The target was YxaF, an uncharacterized HTH-type transcriptional regulator from Bacillus subtilis: MTSRGDSREKILHTASRLFQLQGYHATGLNQIVKESGAPKGSLYHFFPNGKEELAIEAVTYTGKIVEHLIQQSMDESSDPVEAIQLFIKKTASQFDNTESIKGIPVGLLASETALISEPLRTVCMKVFKSWEAVFARKLMENGFAEEEANQLGTLINSMIEGGIMLSLTNKDKTPLLLIAEQIPVLVRKKG

The starting design was an 81-residue minibinder: MEEVKRFVRASAERVREMLENPHSVSSEEVRQLHRELDRIHDELDMSDEQDPEFLRQRPEVLKQIQILQRLAVVVLWMKLQ

Co-folded model of the target and the binder:
Amino acid sequence: MTSRGDSREKILHTASRLFQLQGYHATGLNQIVKESGAPKGSLYHFFPNGKEELAIEAVTYTGKIVEHLIQQSMDESSDPVEAIQLFIKKTASQFDNTESIKGIPVGLLASETALISEPLRTVCMKVFKSWEAVFARKLMENGFAEEEANQLGTLINSMIEGGIMLSLTNKDKTPLLLIAEQIPVLVRKKG
Amino acid sequence: MEEVKRFVRASAERVREMLENPHSVSSEEVRQLHRELDRIHDELDMSDEQDPEFLRQRPEVLKQIQILQRLAVVVLWMKLQ
Repeated sequence: MTSRGDSREKILHTASRLFQLQGYHATGLNQIVKESGAPKGSLYHFFPNGKEELAIEAVTYTGKIVEHLIQQSMDESSDPVEAIQLFIKKTASQFDNTESIKGIPVGLLASETALISEPLRTVCMKVFKSWEAVFARKLMENGFAEEEANQLGTLINSMIEGGIMLSLTNKDKTPLLLIAEQIPVLVRKKG
Repeated sequence: MEEVKRFVRASAERVREMLENPHSVSSEEVRQLHRELDRIHDELDMSDEQDPEFLRQRPEVLKQIQILQRLAVVVLWMKLQ
């Protein structure tokens, strides 16, 4: 017998994966339950407000994972250019074969729902800001003023999100690698 | 099923009216319709009904609901114009 905590995690993790691959509207609750292996009744028990509530938690869950991965890359080099390039190259590696493609972490769902759901718009915005803050903190630790660091954080996140979309449509990682090549130019420390 | 199909037909007419004059409705009214379509889609998709006629009709009705949800998003985009 699966515990209720285990079923909740199965539903949440499955929803996160499917929303990244398929987006909000293409992902149904029946598919989530079926692929999670959880009992059908448990979905409404854990997420009584349905798909919107589940998506809010799935975006939050995905957002924390990506935030951690960004931080991990920032911790691997004292040079912010190298650290940011490392994260972009790790992101690009998902396109080395079709089985490793995870989709678009938040961007697909965010673009799909921003006009239609204020709660989903808000959680996606917070998640994006949390990622940008990780980049910005690395830059501030390396001599950038706060305003410039925040602006660069937004630019870097924007380029990565666009690079993921182009890499999916091109079925190759070249757009992300081009972005990595431009990080030294973009993150130029004024002398 | 028949109640759902009635709702879908009414919703389709409403969405058509919204597309024809998007500024005649509030954004919140459009979002409310989208939420109701979302709820009904999920209830239909999650149903344990085993009647063969229900099972035969469900895929098309689900598809119709999804189309209306996307059109509701289009109305919101038109209102930004």

The binder's second and third helices lay across a mostly helical site. At one end, binder Arg31, Val73, Leu76, Trp77 and Leu80 gathered around the target's hydrophobic Leu115 and Ile116. In the middle, binder His34, Gln66 and Gln69 met target His25, in a loop. At the other end, binder Asp42, Asp45, Met46 and Asp48 faced target Leu29, Asn30, Lys40 and Tyr44. All structures and binding outcomes here were computed, and none came from an assay.

Round 1 tried Asp38→Tyr, Asp42→Trp and Gln69→Ser. Binder Asp38 had formed a hydrogen bond with target Tyr24 and a salt bridge with Lys51, while Asp42 touched target Leu29 and Gln69 touched target His25. In our computational screen, the trio was predicted to weaken binding greatly. No reliable pose emerged, so crowding by the new rings was only a guess.

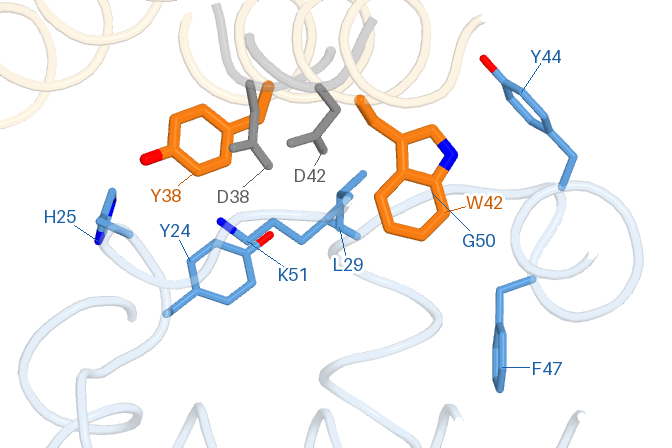
Asp42→Trp and Asp38→Tyr near target Tyr24, Leu29, Tyr44 and Lys51, with old side chains gray, new ones orange and target residues blue. Dashes in these pictures mark polar contacts in a single prediction; only those that persist from model to model count as bonds in the text.

Round 2 made Asp42→Leu, Val73→Trp and Leu80→Tyr, at positions that had rested on target Leu29, Ile116 and Leu115, respectively. The predicted effect was much weaker binding. Leu42 met target Asn30, Val33 and Tyr44, Trp73 added target Tyr24 and His25, and Tyr80 stayed on Leu115. But the binder shifted, perhaps to fit the added bulk, and its Arg31 and His34 lost their hydrogen bonds to the target.

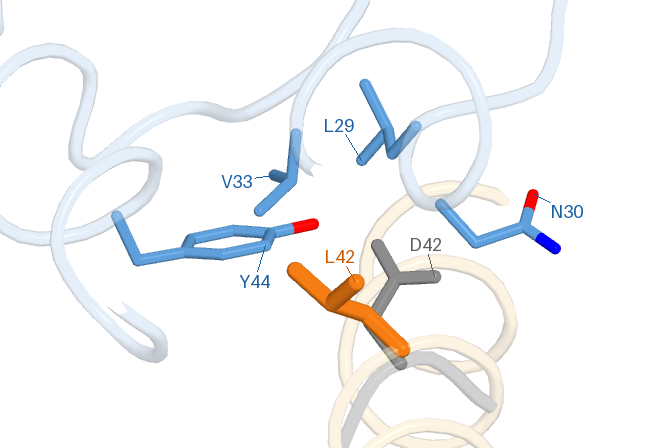
Asp42→Leu near target Leu29, Asn30, Val33 and Tyr44, with the old binder overlaid on the new pose.

Round 3 paired Asp38→Gln with Glu43→Asp. Asp38 had held target Tyr24 and Lys51, whereas Glu43 only grazed target Tyr44. This binder was expected to bind about as avidly as the best design so far, still the starting one, and was not kept. Gln38 leaned on Lys51 and Asp43 hydrogen-bonded to Tyr44, suggesting that the lost salt bridge was either dispensable or compensated for.

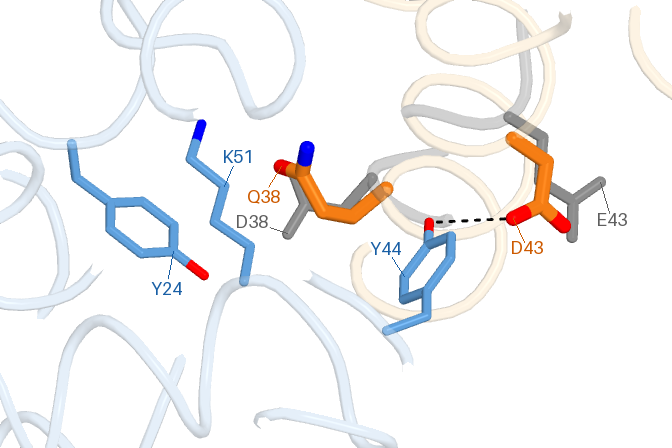
Asp38→Gln and Glu43→Asp beside target Tyr24, Tyr44 and Lys51.

Round 4 combined Arg31→Phe, Asp42→Leu and Arg70→Leu. Arg31 had hydrogen-bonded to the backbone of target Leu115, Asp42 had touched target Leu29, and Arg70 had paired with target Glu112. The screen predicted far weaker binding and could not place the binder with confidence. Hydrophobic side chains cannot supply arginine's polar bonds, a plausible cost, though no replacement could be singled out.

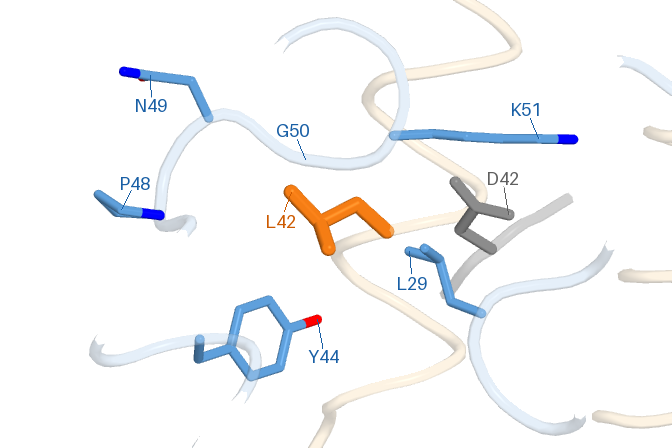
Asp42→Leu with target Leu29, Tyr44 and Lys51.

Round 5 tried His34→Phe, Asp42→Trp and Leu76→Val. His34 had hydrogen-bonded to target His25, Asp42 had met target Leu29, and Leu76 had covered target Leu115 and Ile116. The computed result was weaker binding. Trp42 reached a broad target patch including Leu43, Tyr44 and Phe47, and Val76 kept the same neighbors. However, Phe34 could not make the hydrogen bond, and binder Asp45 let go of target Asn30, losses that may have outweighed the extra packing.

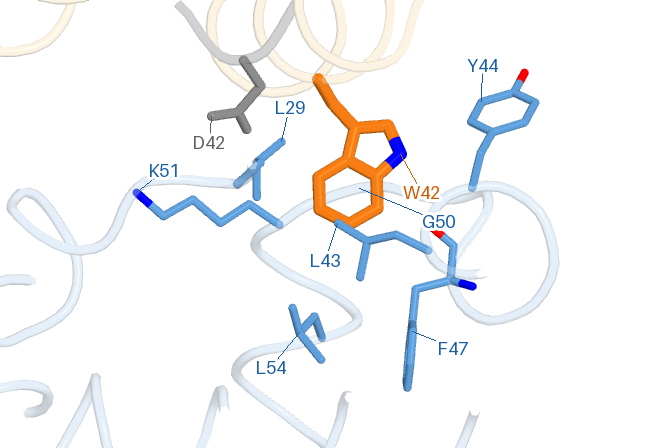
Asp42→Trp among target Leu29, Leu43, Tyr44, Phe47 and Leu54.

Round 6 made Asp38→Phe, Asp42→Ala and Trp77→Arg. The aspartates had contacted target Tyr24, Lys51 and Leu29, and Trp77 had lain against target Leu115. This binder was expected to bind far less avidly than the starting design. No trustworthy pose was found, though putting a charge beside hydrophobic Leu115 may have contributed.

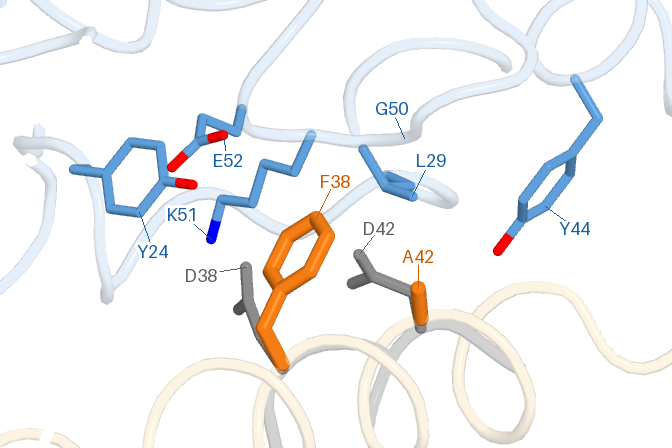
Asp38→Phe and Asp42→Ala near target Tyr24, Leu29, Tyr44 and Lys51.

Round 7 combined Asp38→Gln, His41→Tyr and Ala72→Leu. Of the old residues, only Asp38 had steady target partners, Tyr24 and Lys51. In our screen, the set was predicted to strengthen binding, and it became the best design so far. Gln38 again rested on Lys51, while Tyr41 and Leu72 made no lasting target contact. Since Gln38 had also appeared in the neutral round 3, the other two may have helped indirectly, but the contacts did not show how.

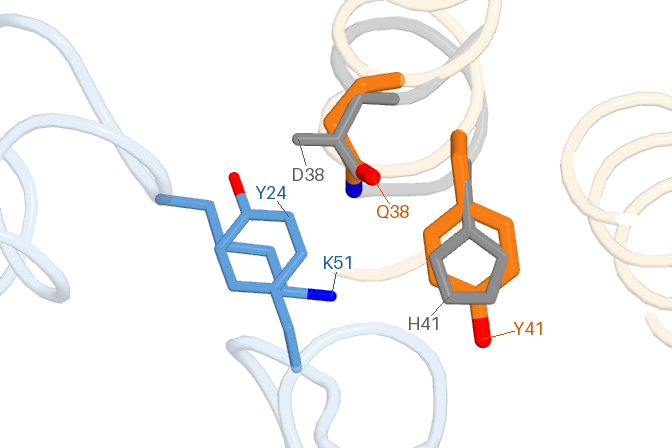
Asp38→Gln and His41→Tyr with target Tyr24 and Lys51.

Round 8 added Arg6→Glu, Arg9→Glu and Gln64→Leu to that design, all at positions without steady target contact. The predicted effect was a large loss of binding strength. The new residues also stayed off the target, yet the pose moved and binder His34 lost its hydrogen bond to target His25. The charge reversals or the new leucine might have altered how the binder's helices sat together.

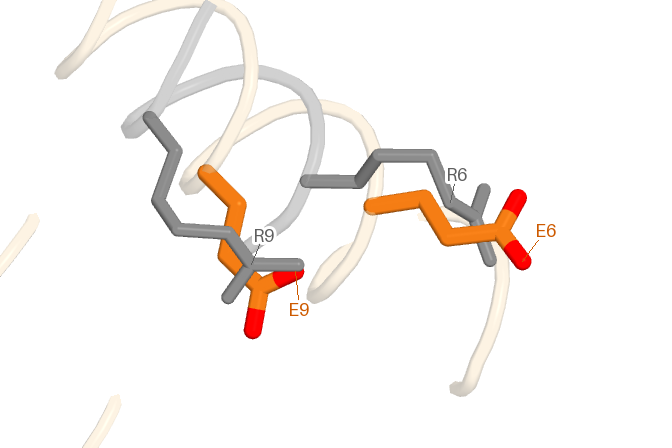
Arg6→Glu and Arg9→Glu, with the old binder overlaid on the new pose and no target residue close enough to draw.

Round 9 tried Tyr41→His, a reversion away from the contact surface, with Asp42→Ala, where aspartate had touched target Leu29. The variant was expected to bind about as avidly as the best design so far and was set aside. Ala42 hydrogen-bonded through its backbone to target Tyr44, while binder Met46 lost its backbone bond to target Lys40. Neither Tyr41 nor Asp42 looked essential, unless the two changes offset each other.

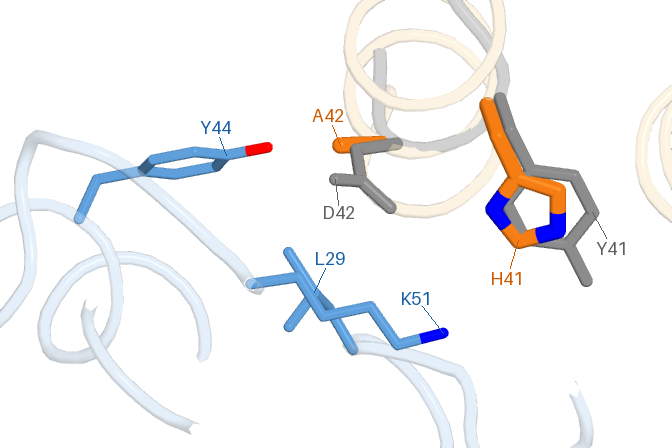
Asp42→Ala and Tyr41→His with target Leu29, Tyr44 and Lys51.

Round 10 made Met46→Tyr and Asp48→Gln. Met46 had nestled among target Leu29, Asn30, Lys40 and Tyr44, and Asp48, in a binder loop, had formed a salt bridge with that lysine. The screen predicted much weaker binding. Tyr46 hydrogen-bonded to the target backbone at Gly41 and Leu43, but Gln48 merely touched Lys40, and binder His34 and Asp45 lost hydrogen bonds. A flexible side chain with an acid nearby probably suited this corner better.

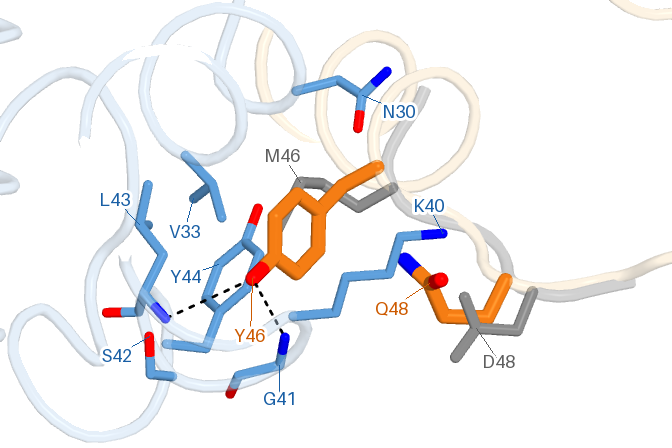
Met46→Tyr and Asp48→Gln near target Asn30, Lys40, Gly41, Leu43 and Tyr44.

Round 11 tried Arg6→Glu, His23→Asn and Glu43→Pro, where no old residue had consistently touched the target. The predicted effect was slightly stronger binding, and all three were carried forward. Only Pro43 reached the target, just brushing Tyr44, too little to explain the gain. Glu6 was evidently tolerated here, making it unlikely to be the sole cause of round 8's result.

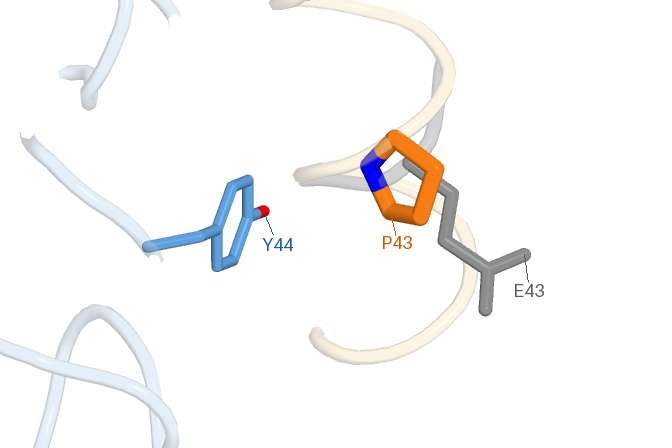
Glu43→Pro beside target Tyr44.

Round 12 combined Asp42→Ile, Asp45→Ser and Asp48→His. Asp42 had touched target Leu29, Asp45 had hydrogen-bonded to the target backbone at Leu29 and Asn30, and Asp48 had paired with target Lys40. This binder was expected to bind much less avidly than the best design so far. Its placement was uncertain, but removing the acids together plausibly cost this end its polar anchors.

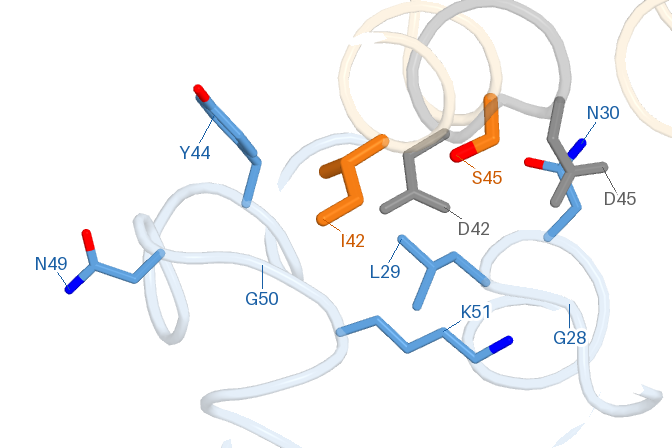
Asp42→Ile and Asp45→Ser near target Gly28, Leu29, Asn30 and Tyr44.

Round 13 made Glu36→Ala and Met78→Leu, at helical positions with no regular target partner. In our screen, the pair was predicted to strengthen binding slightly, and both were kept. Neither gained a steady contact. Alanine and leucine both suit helices, so a subtle effect on the binder's fold was one possibility.

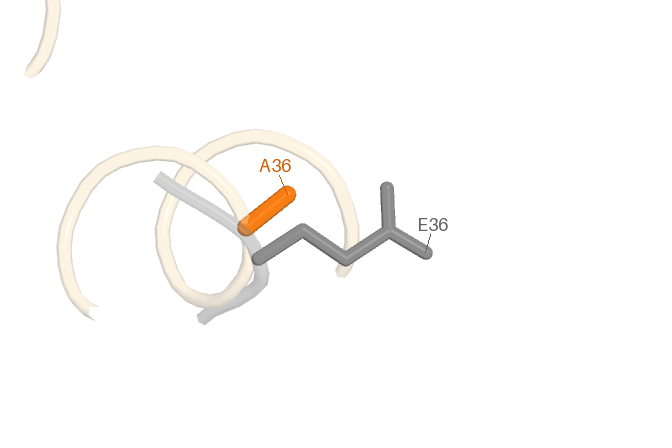
Glu36→Ala, with no target residue near enough to show.

Round 14 tried Gln66→Asp, Gln69→Arg and Leu80→Met. Gln66 had hydrogen-bonded to the backbone of target His25, Gln69 had leaned on the same residue, and Leu80 had touched target Leu115. The computed effect was slightly weaker binding, so none was adopted. Asp66 scarcely reached His25, Arg69 took over the backbone bond, and Met80 stayed on Leu115. Arg69 also brought positive charge close to target Lys51, possibly causing mild repulsion.

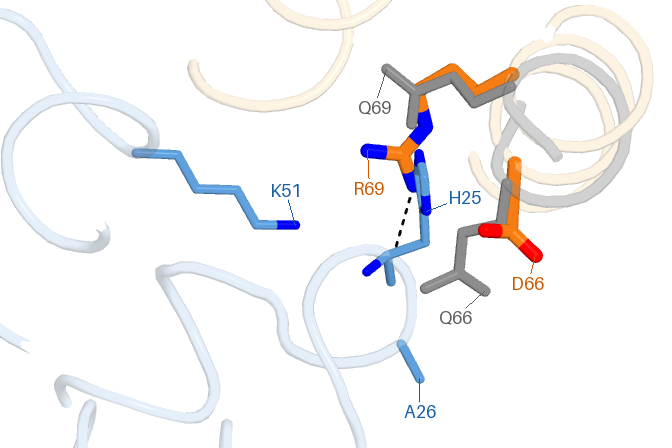
Gln69→Arg and Gln66→Asp with target His25, Ala26 and Lys51.

The best design overall came from round 13 and was predicted to bind far better than the start. It carried Arg6→Glu, His23→Asn, Glu36→Ala, Asp38→Gln, His41→Tyr, Glu43→Pro, Ala72→Leu and Met78→Leu, and its interface was modelled with confidence.

Its sequence was: MEEVKEFVRASAERVREMLENPNSVSSEEVRQLHRALQRIYDPLDMSDEQDPEFLRQRPEVLKQIQILQRLLVVVLWLKLQ

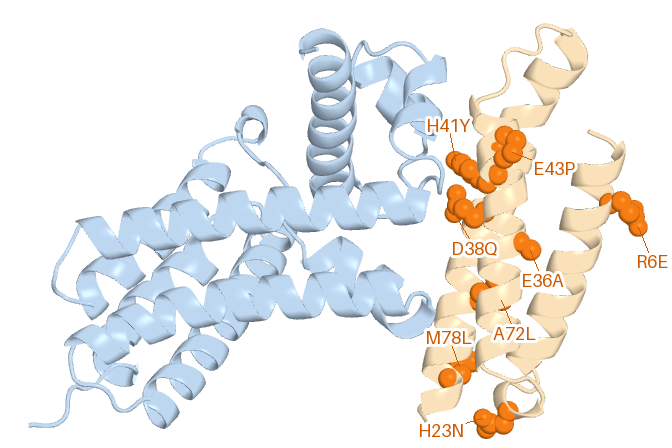
The final complex, with the target pale blue, the binder pale orange and side chains that differ from the start as orange spheres.

The predictions favored keeping the core interface, with gains coming from replacements at its edge or away from it. Because replacements always came in groups, each position's role remained an inference. Around target Leu115 and Ile116, the favored binder kept hydrophobic Val73, Leu76, Trp77 and Leu80, with Arg31 bonding to the target backbone and Arg70 pairing with target Glu112. At target His25, it offered polar His34, Gln66 and Gln69, and every modelled pose that lost the His34 hydrogen bond fared worse. At target Leu29, Asn30 and Lys40, it kept flexible Met46 between acidic Asp45 and Asp48.

Binder position 38 accepted neutral glutamine, and position 42 accepted aspartate or, in one setting, alanine. The predictions disfavored combinations that put aromatic rings at 38, 46 or 73, placed large hydrophobic residues at 42, or removed the charged partners of target Lys40 and Glu112. Extra packing repeatedly failed to raise predicted binding when existing hydrogen bonds were lost along the way.